# Substitutions in an antibody Fv against L-dopachrome isomerase

Target, a gammaproteobacterial L-dopachrome isomerase: MPYLKIQTNLPHDDNTRQNFLKKASAAVASELGKPESYVMVAFDPVIPMMFAGKDAPCAFMELKSIGLPESKTTALSKSLCNLIESELGIPSARSYIEFSDAPRAMWGWDRKTF

Starting Fv: VH: QVQLVQSGAEVKKPGSSVKVSCKASGGSSIDNIISWVRQAPGQGLEWMGWIVIAFGDTNYAQKFQGRVIITADESSNTAYMELNSLKSEDTAVYYCAKPGDDLDDDDNGYYFLILNIWGQGTMVTVSS VL: DIVLTQTPLSLPVSLGDQASISCRSSQSIVGLAGNNQLHWYLQKPGQSPKLLIYKASNRASGVPDRFSGSGSGTDFTLKISRVEAEDLGVYFCSQPDKQNRLTFGAGTKLELK

Co-folded model of the target and the binder:
């Protein structure tokens, strides 16, 4: 039940955003060892952002999931940073990722919780 | 613990099809990821594919691509495996299996391919 | 596709012997925490397979401590410290690939001499 959201100040055309979403969905499924049908990915509209006092390209990502242990976050950080750099041209050194582990009871789906 | 109950034994003619059912006796349909594994007499285990009951998405072993159709009915928490164009070498016991929730979850990667809950098996005999 | 090679294919033993079964994978598959994704099953005659060891070394619930798994990368071993009659049957290793497909080894039959 992973959810990945990306915010950035770097604009991209629709094809680039859609291609990234497709690759990110597959990458999250592979990295977490989950069926891709569990994965939701979202790309926010471009917004103004400042990192380290500069408005150069940057990103903030959130990866939330049921069962996301801390031991996995270093590898996930590498994979996601590689992906945004290769596909979006956003430097990994200007990208933050917040990881969140959710208890099953705090994750809703189809009018119920897990 | 969730239990998997399969449909009864079948005897089929070559060239026909068989559809085996596997009902999960609990768990949410999104947690019920059902693998199908077959075993010909005196032979090893062959993984055929899996389905996520809640979403109906599947993954098939290359050997069975084009001959196997795995489906689900979410409301009954049941998976189905249909094998087409049957041959005598398809004579086997067909198992369904799934991950249990009692596995160590400090690494969720590939957990749904750890098969610790198994159905009783369904014998399918293909003979003229 | 991953190839799993089990050796030996048949392992005759006397009760009380130590037994050792090997599984070699053509490709190393690890989870994000570095855990090897190699699992062991026992199938007793007339029964469904039963999980023994998951992620190379973790015993499934109810599995006696005479069973142990070891190995990393592509080479894995299942050991039984003292074989009992209830341990007789066929042992299978299994591993996923990166496309979330599963492969089983050909099996090792543990049988009395």
């Amino acid at each position: 039940m992973p959810y990945l959201k990306i915010q950035t100040n770097l604009p991209h055309d629709d094809n680039t955003r859609q291609n990234f979403l497709k690759k990110a969905s597959a990458a999250v499924a592979s990295e977490l060892g989950k069926p891709e049908s569990y994965v939701m990915v979202a790309f926010d509209p471009v917004i103004p952002m400042m990192f380290a006092g500069k408005d150069a390209p940057c990103a903030f990502m959130e990866l939330k999931s049921i069962g996301l242990p801390e031991s996995k976050t270093t590898a996930l950080s590498k994979s996601l940073c590689n992906l945004i750099e290769s596909e979006l041209g956003i430097p990994s050194a200007r990208s933050y990722i917040e990881f969140s582990d959710a208890p099953r009871a705090m994750w809703g789906w189809d009018r119920k919780t897990f | 613990q969730v239990q998997l109950v399969q449909s009864g034994a079948e005897v089929k003619k070559p060239g026909s099809s068989v559809k085996v059912s596997c009902k999960a006796s609990g768990g949410s349909s999104i947690d019920n990821i059902i693998s199908w594994v077959r075993q010909a007499p005196g032979q090893g285990l062959e993984w055929m594919g899996w389905i996520v009951i809640a979403f109906g998405d599947t993954n098939y072993a290359q050997k069975f691509q084009g001959r196997v159709i795995i489906t689900a009915d979410e409301s009954s928490n049941t998976a189905y495996m249909e094998l087409n164009s049957l041959k005598s070498e398809d004579t086997a016991v067909y198992y369904c299996a799934k991950p249990g929730d009692d596995l160590d979850d400090d690494d969720n990667g590939y957990y749904f391919l750890i098969l610790n809950i198994w159905g009783q098996g369904t014998m399918v005999t293909v003979s003229s | 596709d991953i190839v799993l090679t089990q050796t030996p294919l048949s392992l005759p033993v006397s009760l009380g012997d130590q037994a050792s079964i090997s599984c070699r994978s053509s490709q190393s598959i690890v989870g994000l925490a570095g855990n090897n994704q190699l699992h062991w099953y026992l199938q007793k005659p007339g029964q469904s397979p039963k999980l023994l060891i998951y992620k190379a070394s973790n015993r499934a619930s109810g599995v006696p401590d005479r069973f142990s798994g070891s190995g990393s990368g592509t080479d894995f071993t299942l050991k039984i410290s003292r074989v009992e009659a209830e341990d007789l049957g066929v042992y299978f290793c299994s591993q996923p690939d990166k496309q979330n497909r599963l492969t089983f080894g050909a099996g090792t039959k543990l049988e009395l001499k």

Numbering is sequential along each chain. The site comprised the target's Glu31 to Tyr38 stretch, the helix bearing Lys72, and a surface including Met1, Ile66, Arg104, Trp109 and Phe114. All structures and outcomes were computed rather than measured.

## Heavy-chain Gly109 to Ser, light-chain Asn100 to Gln

With these substitutions, binding would probably be improved. Position 109 only grazed the target before and after, whereas Gln100, one methylene longer than Asn, hydrogen-bonded to the target's Lys34 backbone. That reach may have helped, although neither substitution was tested alone. Both were kept.

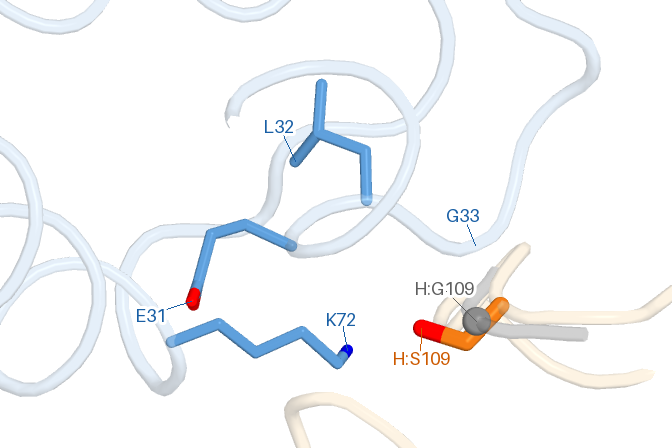
Heavy-chain Gly109 to Ser near target Leu32, Gly33 and Lys72 (old side chain gray, new orange, target blue). Each close-up shows one of several predicted models, with close polar atoms joined by dashes; the discussion ignores those that don't recur across predictions.

## Heavy-chain Asn108 to Asp and Ser109 to Asp

In predicted binding, this pair made the Fv inferior to the best design so far. Two marginal contacts became salt bridges, to target Lys34 and Lys72 respectively. These may not have repaid the cost of crowding more charge into an already acidic CDR-H3.

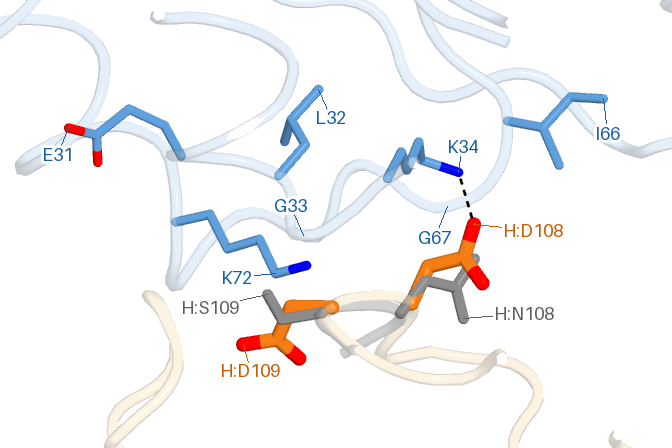
Heavy-chain Asn108 to Asp and Ser109 to Asp near target Lys34 and Lys72.

## Heavy-chain Ser28 to Thr and Ser109 to Asp

This variant's modelled grip was looser than before. Thr28 lost serine's faint contact with target Trp109 and Lys112, while Asp109 again paired with target Lys72. Further contacts formed elsewhere, so the contacts did not readily explain the decline.

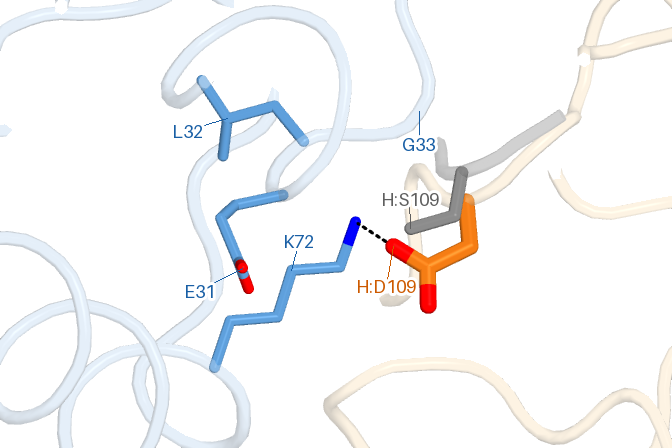
Heavy-chain Ser109 to Asp near target Gly33 and Lys72.

## Heavy-chain Val52 to Ile, light-chain Ile29 to Leu

Binding was predicted to improve with these substitutions. Ile52 lay against target Pro35 and Tyr38 as valine had, perhaps filling the space better, and light-chain position 29 still made no steady contact. Heavy-chain Asp107 gained a salt bridge to target Lys72. Both substitutions were carried forward.

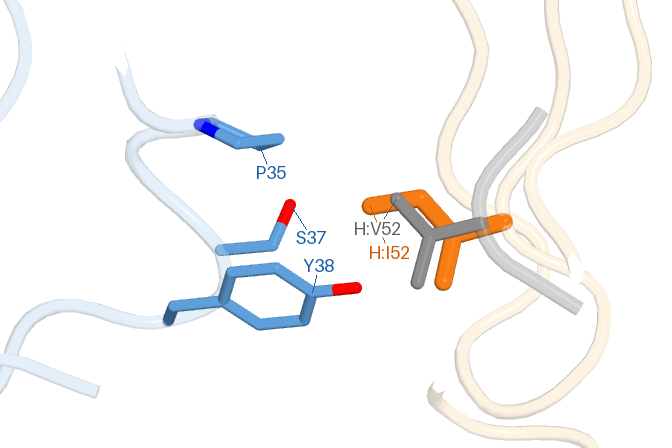
Heavy-chain Val52 to Ile near target Pro35 and Tyr38.

## Heavy-chain Ser109 to Gly, light-chain Gln100 to His

In computed binding, this variant was far inferior to the best design so far. His100 lacked glutamine's hydrogen bond to target Lys34, Gly109 remained peripheral, and heavy-chain Tyr110 lost its backbone bond and packing with target Gly33. A more flexible loop, a poorly placed imidazole or both could have been responsible.

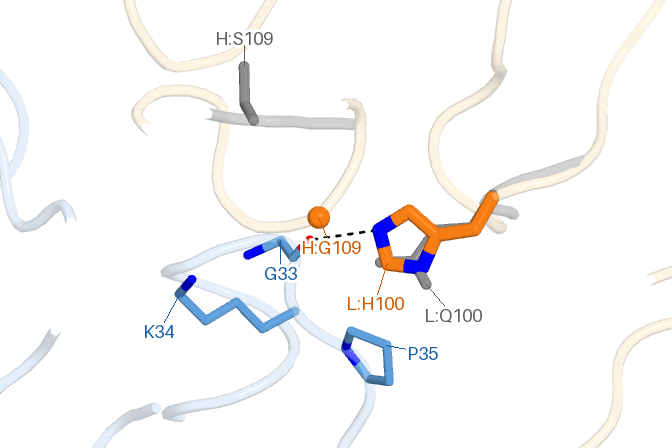
Light-chain Gln100 to His and heavy-chain Ser109 to Gly near target Gly33 to Pro35, with the old binder overlaid on the new pose.

## Heavy-chain Asp57 to His and Ser109 to Leu

The predicted grip was far looser than before. Asp57 had hydrogen-bonded to target Ser37, and Ser109 had skimmed target Leu32, Gly33 and Lys72. The variant could not be placed reliably, so a lost bond or excess bulk remained conjecture.

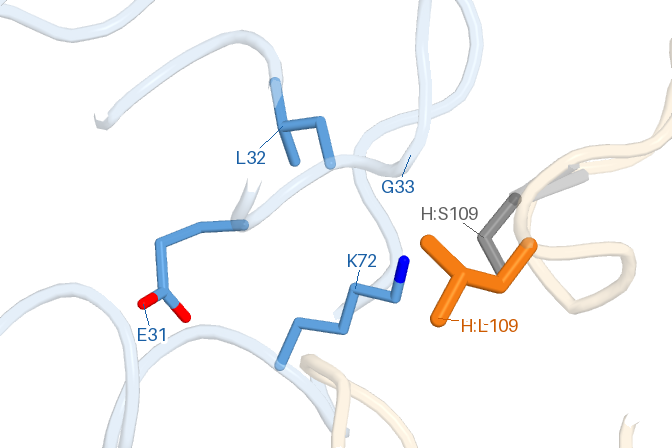
Heavy-chain Ser109 to Leu near target Leu32 and Lys72, overlaid on the earlier design's pose.

## Heavy-chain Asp107 to Glu, light-chain Gly31 to Asn

These substitutions would be expected to compromise binding. The longer Glu107 traded a salt bridge with target Lys72 for packing against it and a hydrogen bond to target Ser71. Light-chain position 31 stayed off the interface. Despite gains elsewhere, heavy-chain Tyr110 lost its backbone bond to target Gly33, suggesting a disturbed loop.

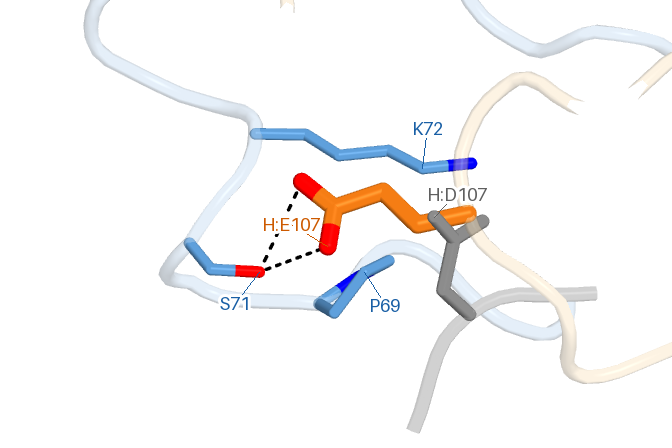
Heavy-chain Asp107 to Glu near target Ser71 and Lys72.

## Heavy-chain Ile52 to Trp and Phe112 to Ala

This pair left predicted binding far inferior to that of the best design so far. Ile52 had covered target Pro35 and Tyr38, and Phe112 target Lys34 and Pro35. No dependable pose emerged, but tryptophan may have crowded the proline while alanine stripped away nonpolar cover.

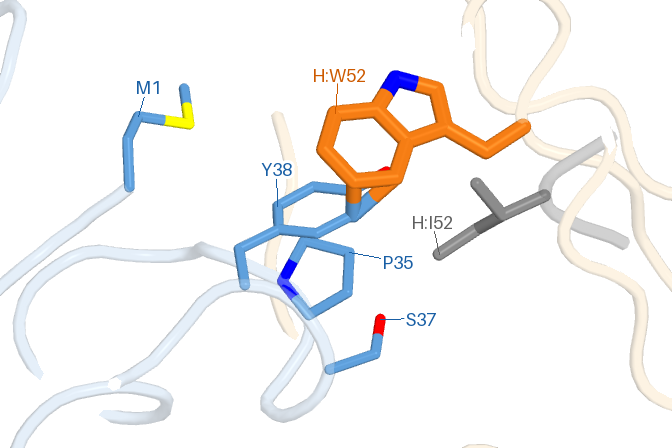
Heavy-chain Ile52 to Trp near target Pro35 and Tyr38.

## Heavy-chain Tyr110 to Asn, light-chain Leu32 to Ala

The computed grip loosened. Asn110 kept the backbone bond to target Gly33 but not tyrosine's packing. Ala32 still met target Glu31 but lost leucine's contacts with target Lys72, Ala75 and Leu76, and the heavy-chain Asp107 salt bridge disappeared. The smaller side chains probably buried less surface.

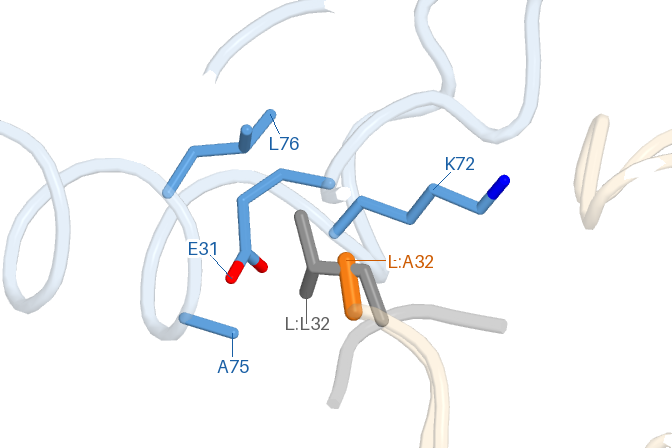
Light-chain Leu32 to Ala near target Glu31, Lys72, Ala75 and Leu76.

## Heavy-chain Ser29 to Val, light-chain Ala33 to Lys

Binding was predicted to be severely compromised. Ser29 had only brushed target Trp109, and Ala33 had made no steady contact. With the variant's placement uncertain, the contacts offered no explanation.

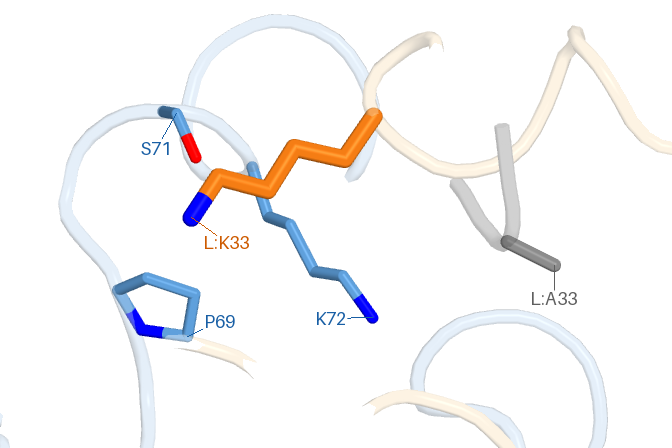
Light-chain Ala33 to Lys near target Pro69, Ser71 and Lys72, overlaid on the earlier design's pose.

## Heavy-chain Ile52 to Asn and Asp107 to Tyr

In modelled binding, this variant was superior to the best design so far. Asn52 replaced nonpolar packing with hydrogen bonds to target Ser37 and Tyr38. Tyr107 gave up the salt bridge to target Lys72, settled against target Met1, Ile66, Arg104 and Phe114, and made a backbone hydrogen bond to target Lys34. That largely nonpolar surface plausibly suited an aromatic ring, though the substitutions were not separated. Both were retained.

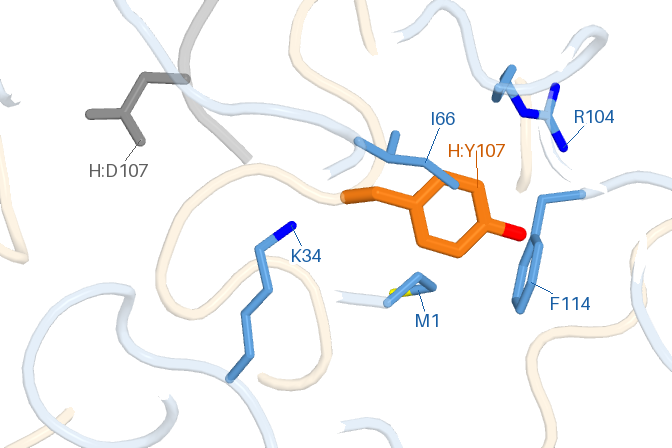
Heavy-chain Asp107 to Tyr near target Met1, Ile66, Arg104 and Phe114, with the old binder overlaid on the new pose.

## Heavy-chain Ser109 to Asn, light-chain Gln100 to Tyr

The expected grip was much looser than before. Ser109 had by now been bonding to the target backbone at Leu32, and Gln100 at Lys34. Larger side chains may have disrupted these bonds, but the pose was too uncertain to tell.

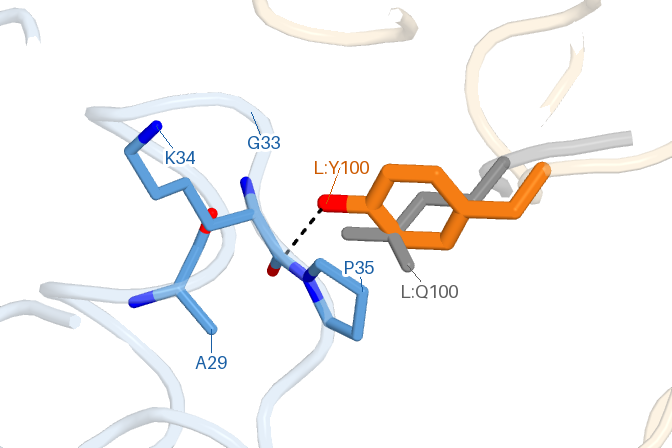
Light-chain Gln100 to Tyr near target Gly33, Lys34 and Pro35.

## Heavy-chain Phe55 to Ser and Tyr111 to Val

These substitutions would be expected to compromise binding greatly. Phe55 had rested on target Ser37, Tyr38 and Trp109, of which serine barely reached the first. Val111 lost tyrosine's contact with target Met1, and heavy-chain Asp57 its bond to target Ser37. New contacts elsewhere apparently could not replace the two rings.

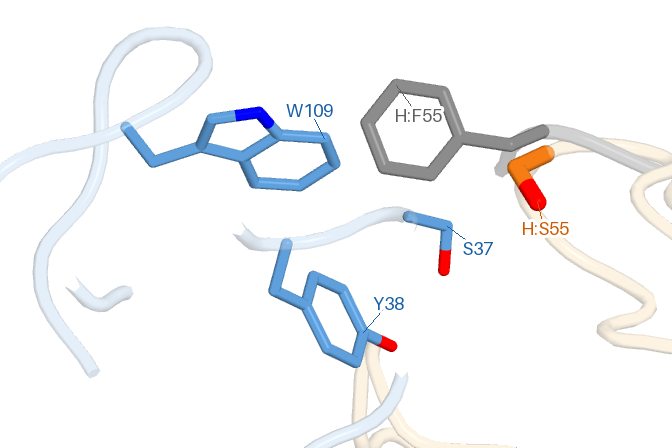
Heavy-chain Phe55 to Ser near target Ser37, Tyr38 and Trp109.

## Heavy-chain Tyr107 to Asp and Ser109 to Asp

Predicted binding was inferior to that of the best design so far. Asp107 left the surface tyrosine had covered, and Asp109 exchanged serine's bond to target Leu32 for packing on target Gly33. Lost aromatic burial was a plausible cause, but the other Asp109 variants had also fared worse.

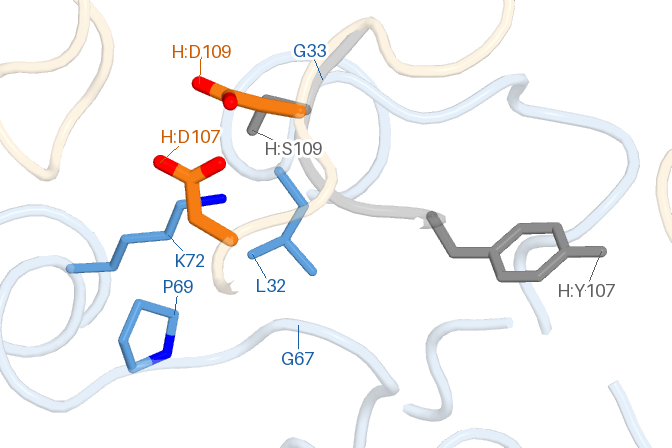
Heavy-chain Tyr107 to Asp and Ser109 to Asp near target Gly33, Pro69 and Lys72, with the old binder overlaid on the new pose.

## The resulting design and the target's preferences

The best design overall carried heavy-chain Asn52, Tyr107 and Ser109 with light-chain Leu29 and Gln100: VH: QVQLVQSGAEVKKPGSSVKVSCKASGGSSIDNIISWVRQAPGQGLEWMGWINIAFGDTNYAQKFQGRVIITADESSNTAYMELNSLKSEDTAVYYCAKPGDDLDDDYNSYYFLILNIWGQGTMVTVSS VL: DIVLTQTPLSLPVSLGDQASISCRSSQSLVGLAGNNQLHWYLQKPGQSPKLLIYKASNRASGVPDRFSGSGSGTDFTLKISRVEAEDLGVYFCSQPDKQQRLTFGAGTKLELK

Its predicted binding was far better than the starting Fv's, and its interface was modelled with moderate confidence.

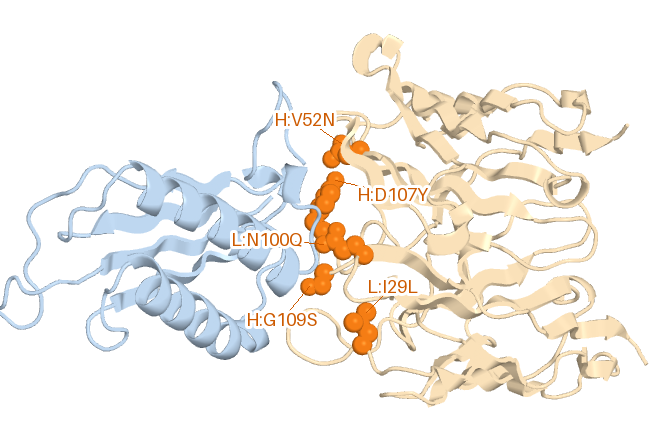
The final complex, with the target pale blue, the Fv pale orange and substituted side chains as orange spheres.

The predictions favored heavy-chain aromatics at positions 55, 107 and 110 to 112, covering target Met1, Gly33 to Pro35, Tyr38, Ile66, Trp109 and Phe114, with light-chain Leu32 against the target's Lys72 helix. They also favored neutral hydrogen-bonding side chains: heavy-chain Asn52 toward target Ser37 and Tyr38, and heavy-chain Ser109 and light-chain Gln100 toward the target backbone. They disfavored extra acidic residues in CDR-H3, even when salt bridges formed, as well as shrunken packing residues, rings at light-chain position 100, and bulk at heavy-chain positions 52 and 109. Because substitutions always came in pairs, each single-position preference remained an inference.